The target is a diadenosine tetraphosphate (Ap4A) HIT family hydrolase from Marinomonas.

Target sequence: MFELNPVLGRDSILVGHFSLCQLRIINDAQFPWFILVPQRNDISEIYQLVEEDRQQLLLESCVLAEVLHDAFSATKLNVAALGNQVPQLHVHHIVRYKTDPCWPDPIWGKNKAVPYAQAELAEILQKVQSLLSDELTLPSDGAELYY

Starting minibinder sequence: SRERARERFERDRDEVRGVEDREERLERFREIAAEFIEEMRELHEQGPNRDRERVEELGLAFRLLIRSAREDLGDDADEPIFEVLREYRRVRRQ

Modelled complex:
Amino acid sequence: MFELNPVLGRDSILVGHFSLCQLRIINDAQFPWFILVPQRNDISEIYQLVEEDRQQLLLESCVLAEVLHDAFSATKLNVAALGNQVPQLHVHHIVRYKTDPCWPDPIWGKNKAVPYAQAELAEILQKVQSLLSDELTLPSDGAELYY
Amino acid sequence: SRERARERFERDRDEVRGVEDREERLERFREIAAEFIEEMRELHEQGPNRDRERVEELGLAFRLLIRSAREDLGDDADEPIFEVLREYRRVRRQ
């Protein structure tokens, strides 16, 4: 059974499931900021995935990236796996604008997170889930937001 | 080429925005988007030997059109535009 790191579960909200990854949104309203979490235990680096899973991760990342560009009219995406704080592999996909608070710097270590208001989160989830309706299995209302 | 993609985009953008009625503009956008989707489907049916330059050209023009349509038609047109985007992804699948 796959076990999500508690810090990732605390700091993000489940959007849905691709075939390999959970898609989650980081609870910081300053940036449309998503992570893909491959559902494989004991994986901290991409190379540790079997080849089939590495290919699937790239596919899901590309689908997500395209959708984020369209949904948010991005200036740029930042795509990265860091892992210094939380070693479980999670690949960030961050929508960046020239007007965002950190441009042109990376967003890590810059600002205190600003949690989503409930209505704001619902609107973002609906938009992303609608665009990914062919690719995502959606969570049940309420109960799965903790995963 | 990127130049051909931008020329196509500018032509299509002007055709859509030249329609005064908002519902008719949305319908004209959907017609133009359907042409992109058909062209892309035909290219992907060629398999790995598909014309990569043509795929890139079409992709760029389509992305510009989508961004322009979202700016023009606003969030109220999200669902029709999202349907176009989903179909565009379907025809590009292996």
């Amino acid at each position: 059974m796959f076990e999500l790191n508690p810090v990732l579960g605390r700091d993000s909200i489940l959007v849905g499931h691709f075939s390999l990854c959970q898609l989650r949104i980081i609870n910081d309203a300053q940036f449309p900021w998503f992570i893909l979490v491959p559902q494989r235990n004991d994986i901290s680096e991409i190379y540790q995935l079997v080849e089939e899973d590495r290919q699937q991760l790239l596919l899901e990342s590309c689908v997500l990236a395209e959708v984020l560009h369209d949904a948010f009219s991005a200036t740029k995406l930042n795509v990265a796996a860091l892992g210094n704080q939380v070693p479980q592999l999670h690949v960030h996909h961050i929508v960046r604008y020239k007007t965002d608070p950190c441009w042109p710097d990376p967003i890590w270590g810059k600002n205190k997170a600003v949690p989503y208001a409930q209505a704001e989160l619902a609107e973002i989830l609906q938009k992303v889930q609608s665009l990914l309706s062919d690719e995502l299995t959606l969570p049940s209302d309420g109960a799965e937001l903790y995963y | 080429s990127r130049e051909r993609a931008r020329e196509r985009f500018e032509r299509d953008r002007d055709e859509v925005r030249g329609v005064e009625d908002r519902e008719e503009r949305l319908e004209r956008f959907r017609e133009i988007a359907a042409e992109f989707i058909e062209e892309m489907r035909e290219l992907h049916e060629q398999g790995p030997n598909r014309d990569r330059e043509r795929v890139e050209e079409l992709g760029l023009a389509f992305r510009l059109l989508i961004r322009s349509a979202r700016e023009d038609l606003g969030d109220d047109a999200d669902e029709p535009i999202f349907e176009v985007l989903r179909e565009y992804r379907r025809v590009r699948r292996q």

All structures and binding changes described here are computational predictions, not measurements.

Round 1 introduces Asp78Glu+Arg89Lys into the starting binder, the initial parent sequence. Asp78 grazes target Lys127, while Arg89 rests against target Glu66, hydrogen-bonds to the Leu131 backbone and forms a salt bridge with Glu135. Predicted binding is far worse than the parent's, and the variant cannot be placed reliably. Both charges are conserved, so side-chain geometry may matter.

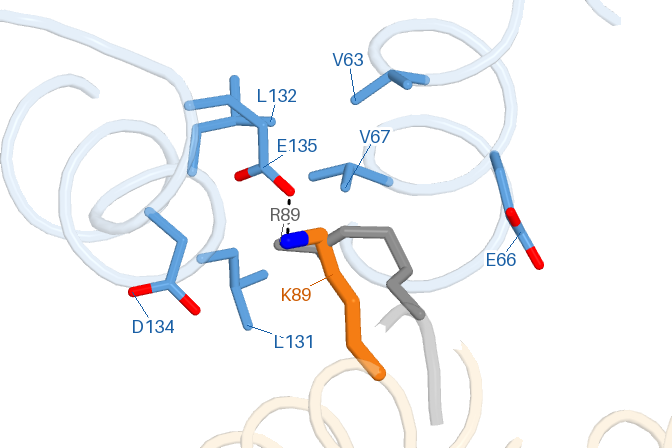
Arg89Lys near target Glu66, Leu131 and Glu135, with the old side chain gray, the new one orange and target residues blue. Each close-up shows one of several predicted models, with close polar atoms joined by dashes; the text follows the consensus of the predictions, so the two can differ.

Round 2 tests Glu79Leu+Tyr88Lys in helix 4. Glu79 hydrogen-bonds to target Ser130, and Tyr88 brushes target Glu66. The variant shows far poorer predicted binding. Its placement is uncertain, and although leucine cannot form the hydrogen bond, either mutation could be responsible.

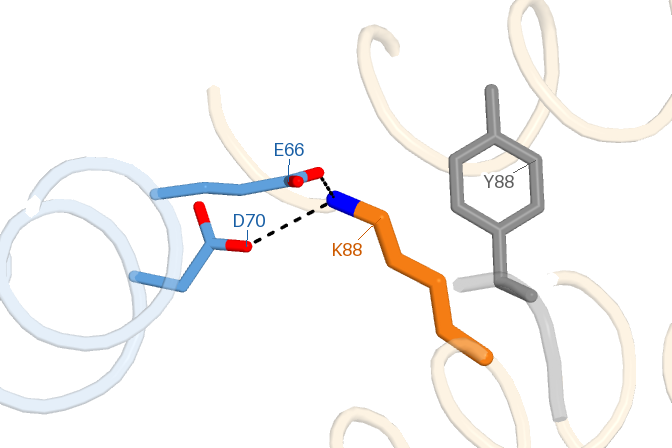
Tyr88Lys near target Glu66 and Asp70.

Round 3 makes Phe82His+Leu85Met. Both original helix 4 residues lie against target Leu131, with Phe82 also meeting Lys127 and Leu85 meeting Asp70. The pair is flagged for a large predicted affinity loss. No dependable complex emerges, perhaps because a polar ring and a flexible chain cover this hydrophobic patch poorly.

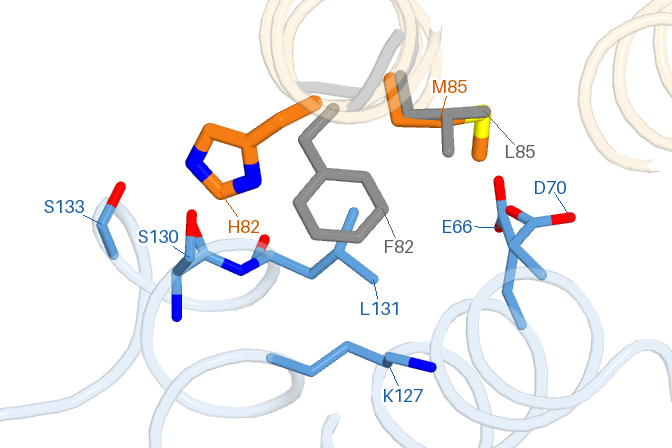
Phe82His+Leu85Met laid onto the parent's pose, near target Asp70, Lys127 and Leu131.

Round 4 introduces Arg63Lys in helix 3, where the arginine makes no persistent target contact. Against the parent sequence, predicted binding is better. Lys63 lies along target Glu66 and forms salt bridges with Glu66 and Asp70, suggesting that its compact charged tip suits this acidic pair. The variant becomes the parent.

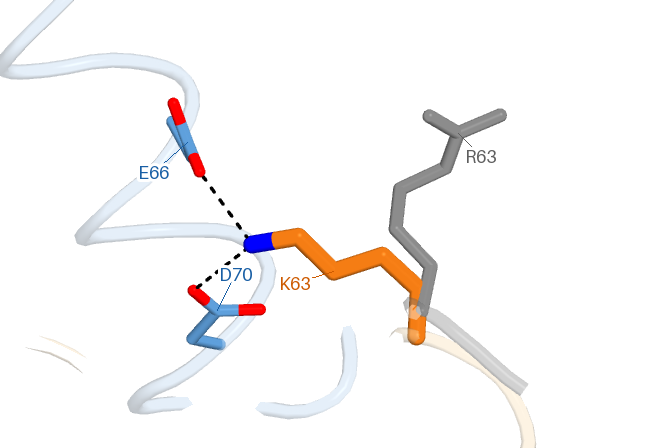
Arg63Lys near target Glu66 and Asp70.

Round 5 combines Asn49Gly+Lys63Arg. Asn49 is a loop residue without lasting target contact, and Lys63 bridges the target's acidic pair. The variant shows far poorer predicted binding. Neither new residue engages the target, and binder Glu79 loses its bond to target Ser130. The lost salt bridges probably contribute, though glycine may also loosen the loop.

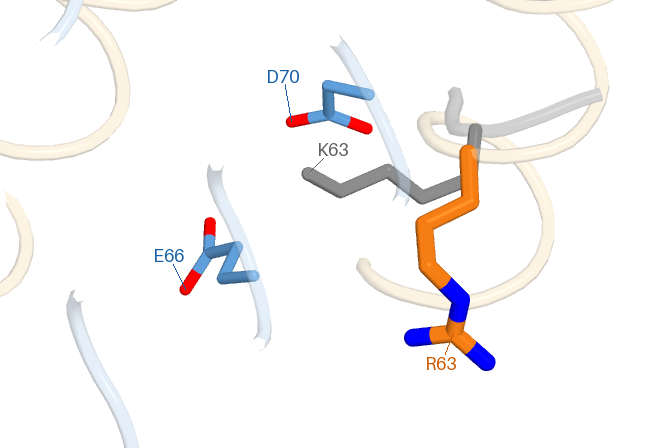
Lys63Arg near target Glu66 and Asp70.

Round 6 tests Met40Val+Arg89Leu. Met40, in helix 2, does not engage the target, whereas Arg89 contacts target Glu66, Leu131 and Glu135. The prediction flags a large affinity loss and yields no reliable binding orientation. Leucine cannot supply arginine's polar bonds, but an effect of Val40 is not excluded.

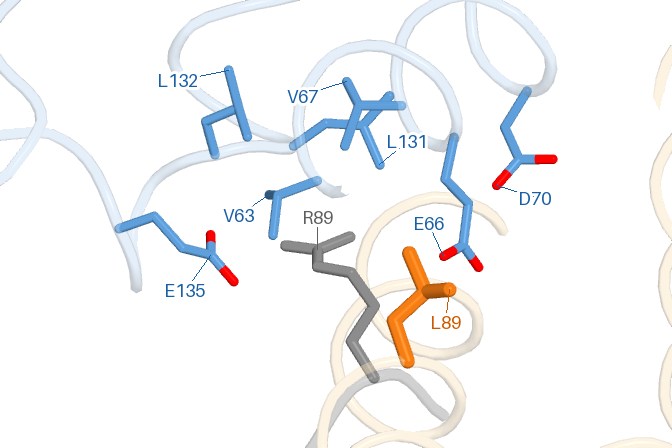
Arg89Leu laid onto the parent's pose, near target Glu66, Leu131 and Glu135.

Round 7 makes Glu10Arg in helix 1, where the glutamate has no persistent target contact. Predicted binding is about equivalent to the parent's. Arg10 also stays clear of the target, which probably explains why the charge reversal is tolerated. It is not carried forward.

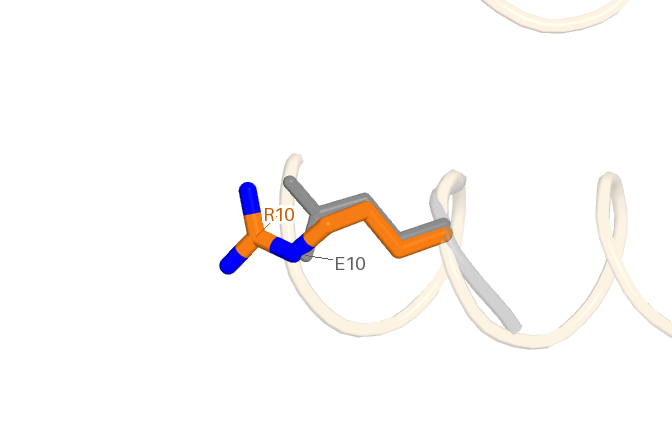
Glu10Arg, with no target residue close enough to be drawn.

Round 8 introduces Arg70Gln in helix 3. Arg70 hydrogen-bonds to the backbones of target Asp70 and Ala71, close to the like charge of Lys127. The variant shows far poorer predicted binding. Gln70 keeps only the Asp70 bond, the binder shifts, and its Arg67 loses a bond to the target Ala74 backbone. Arginine's reach and hydrogen bonding apparently outweigh any repulsion.

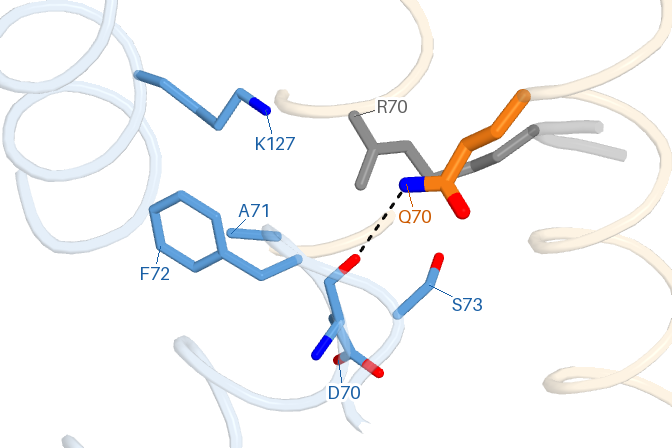
Arg70Gln near target Asp70, Ala71 and Lys127.

Round 9 combines Arg67Ala+Arg93Leu. Arg67, in helix 3, rests on target Ser73 and bonds to the Ala74 backbone, while Arg93, in helix 4, pairs with target Glu135. A large predicted affinity loss is flagged, with no well-defined complex. Removing polar anchors from both helices is a plausible cause, though their shares cannot be separated.

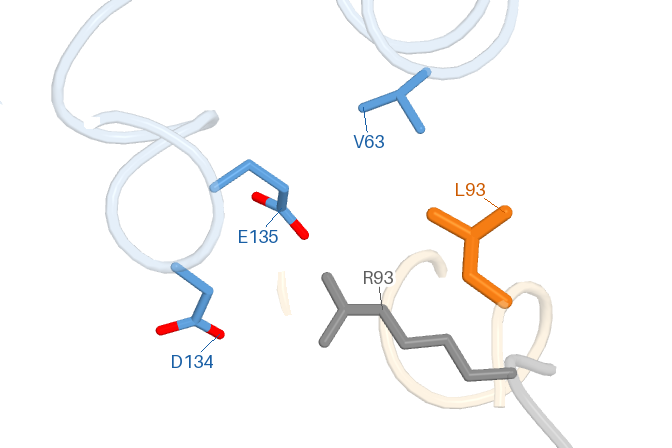
Arg93Leu near target Asp134 and Glu135.

Round 10 tests Phe82Ile+Leu85Val, replacing the residues that cover target Leu131 and its neighbors Lys127 and Asp70. Relative to the parent, predicted binding is far worse, and the binder's position is unresolved. These smaller, β-branched side chains may underfill the interface and favor the helix less.

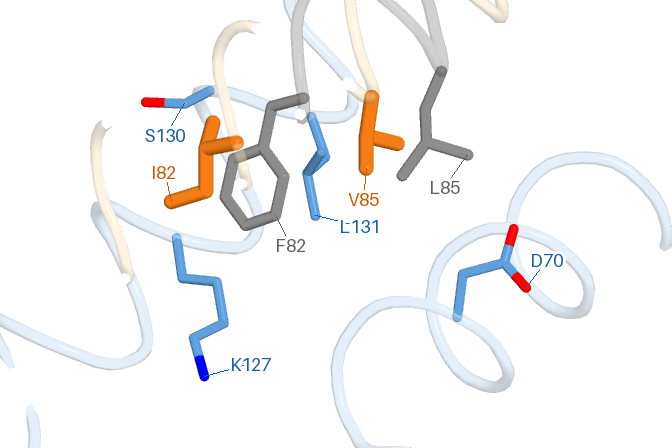
Phe82Ile+Leu85Val near target Asp70, Lys127 and Leu131.

Round 11 makes Arg70Leu+Arg89Leu. Arg70 bonds to the target backbone at Asp70 and Ala71, and Arg89 to the Leu131 backbone and the Glu135 side chain. The variant shows far poorer predicted binding and cannot be placed with confidence. Nonpolar side chains presumably leave these oxygen atoms without partners.

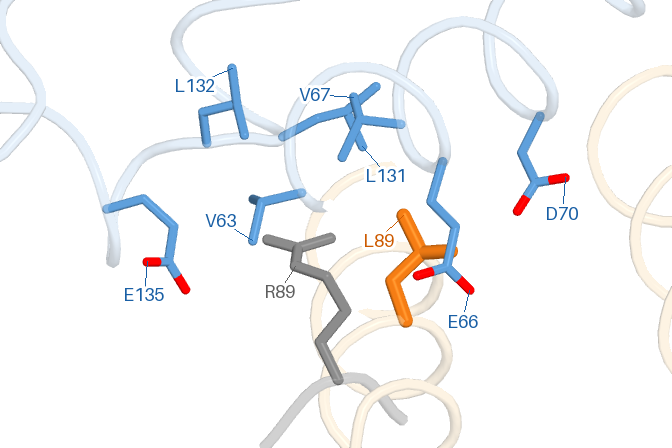
Arg89Leu near target Glu66, Leu131 and Glu135.

Round 12 introduces Phe82Trp+Arg86Tyr in helix 4. Phe82 contacts target Lys127 and Leu131, while Arg86 lies against Leu131 and hydrogen-bonds to the side chain and backbone of Ser130. The pair is flagged for a predicted affinity loss. Trp82 additionally reaches target Ala71, Phe72 and Val128, but Tyr86 merely leans on Ser130. Binder Glu79 also releases Ser130, and binder Arg70 trades its bond to the target Asp70 backbone for one to Ser73. The added packing seemingly fails to offset the lost hydrogen bonds.

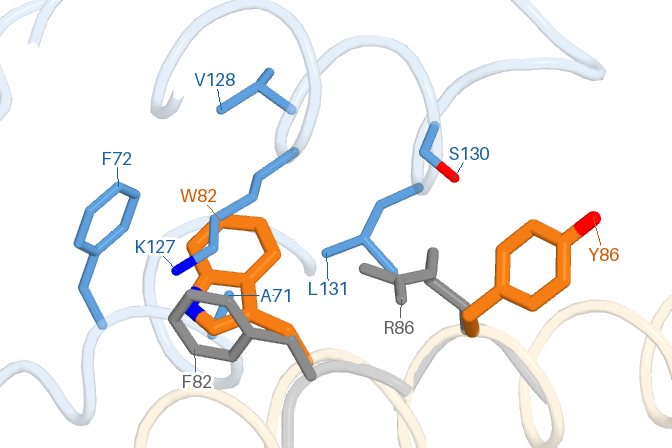
Phe82Trp+Arg86Tyr near target Ala71, Phe72, Ser130 and Leu131, with the old binder laid onto the new pose.

Round 13 tests Arg92His in helix 4, where the arginine forms a salt bridge with target Glu66. Predicted binding is far worse than the parent's. His92 makes no lasting contact, although binder Arg89 now meets target Val67. Histidine is probably too short and too weakly charged to hold the glutamate.

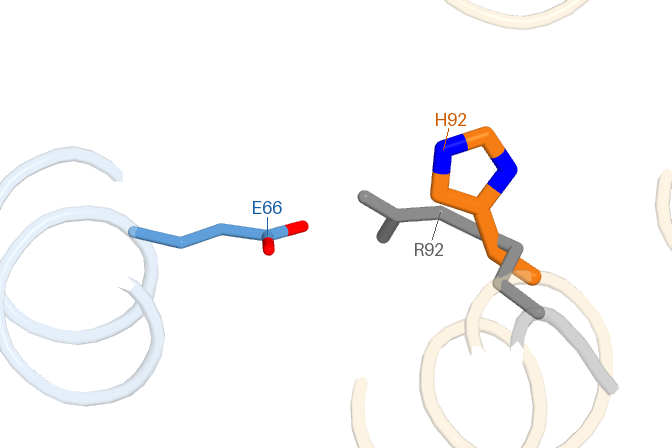
Arg92His near target Glu66.

Round 14 combines Ile66Phe+Ile81Ala, in helices 3 and 4. Neither isoleucine makes persistent target contact. The variant shows better predicted binding. Phe66 only grazes target Asp70, and Ala81 stays out of contact. Elsewhere, binder Lys63 settles against target Asp70, Arg70 bonds to target Ser73, and Asp78 pairs with target Lys127. Binder Glu79 releases target Ser130, and Arg89 leaves target Glu66. The mutations may act indirectly by adjusting helix packing, and neither can be credited alone. Both join Lys63 in the parent sequence.

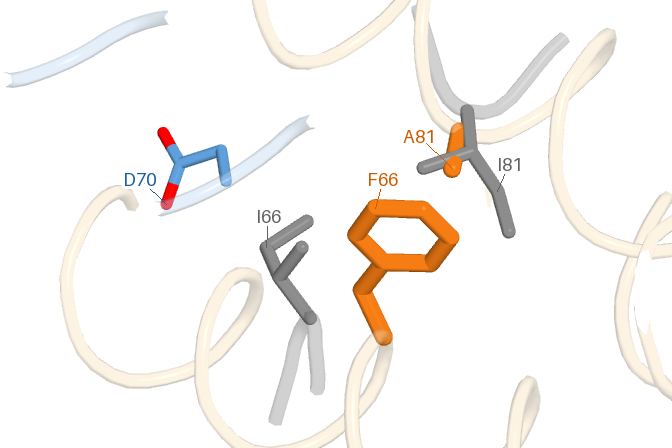
Ile66Phe+Ile81Ala, with target Asp70 drawn.

Round 15 makes Lys63Arg alone. Lys63 forms salt bridges with target Glu66 and Asp70 and lies against the latter. The mutation is flagged for a predicted affinity loss. Arg63 keeps these bridges but rests against Glu66 instead. The result agrees with round 4 in favoring lysine, although the contacts do not clearly explain why.

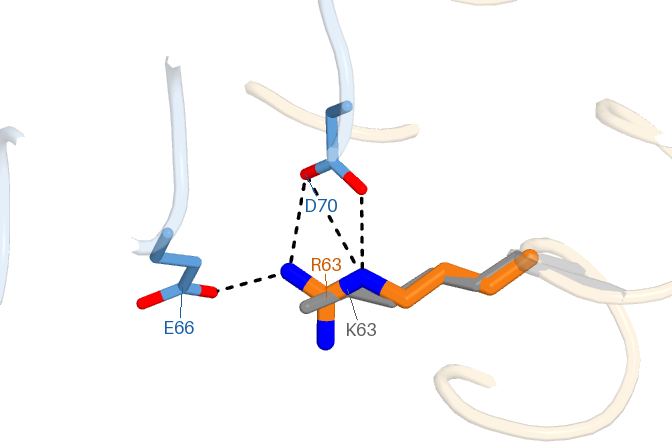
Lys63Arg beside target Glu66 and Asp70.

Round 16 introduces Leu85Met, where the leucine sits against target Asp70 and Leu131. Compared with the parent, predicted binding is worse. Met85 only skims those residues, suggesting that leucine's branched tip fills the space better than an unbranched chain.

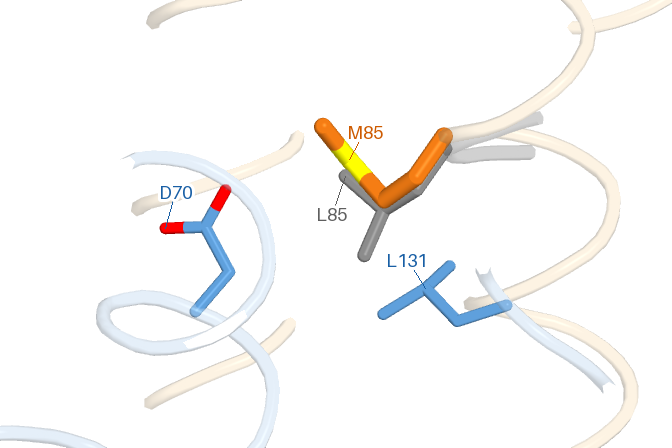
Leu85Met near target Asp70 and Leu131.

Round 17 tests Arg89Leu alone. Arg89 bonds to the target Leu131 backbone and pairs with Glu135. The variant shows far poorer predicted binding. Leu89 makes only glancing contact with target Glu66, Val67, Leu131 and Glu135. Binder Asp78 also loses target Lys127, and Leu85 loses target Asp70, so arginine's polar bonds appear to steady the wider interface.

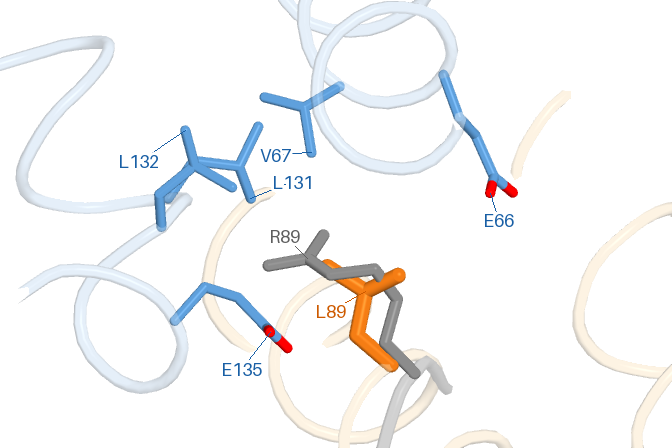
Arg89Leu near target Glu66, Val67, Leu131 and Glu135.

The best design is the round 14 variant, Arg63Lys+Ile66Phe+Ile81Ala. Its interface is confidently modelled, and its predicted binding is far better than that of the starting binder.

Final sequence: SRERARERFERDRDEVRGVEDREERLERFREIAAEFIEEMRELHEQGPNRDRERVEELGLAFKLLFRSAREDLGDDADEPAFEVLREYRRVRRQ

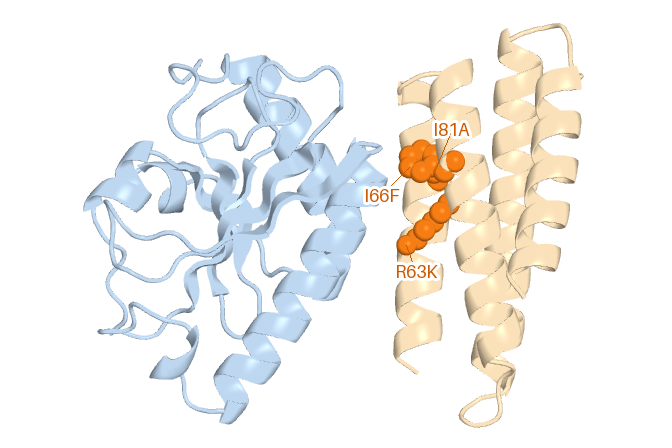
The final complex, with the target pale blue, the binder pale orange and side chains that differ from the start as orange spheres.

The predictions favor a binder whose helices 3 and 4 surround a small hydrophobic contact with long, positively charged side chains. Binder Phe82 and Leu85 cover target Leu131. Binder Lys63 engages target Glu66 and Asp70, Arg92 engages Glu66, and Arg89 holds Glu135 and the Leu131 backbone. Binder Arg70 supplies hydrogen bonds to the target backbone at Asp70 and Ala71. The Phe66 and Ala81 pair is favored despite little direct contact.

Other modelled contacts lack individual tests: binder Arg67 with target His69, Ser73 and Ala74, Asp78 with Lys127, Arg86 with Ser130, Arg90 with Asp134, and Arg93 with Glu135. The predictions argue against shortening or neutralizing the interface arginines, shrinking the hydrophobic pair, or adding aromatic bulk at the expense of hydrogen bonds. Even conservative substitutions, such as arginine at binder position 63 or methionine at 85, are expected to weaken binding.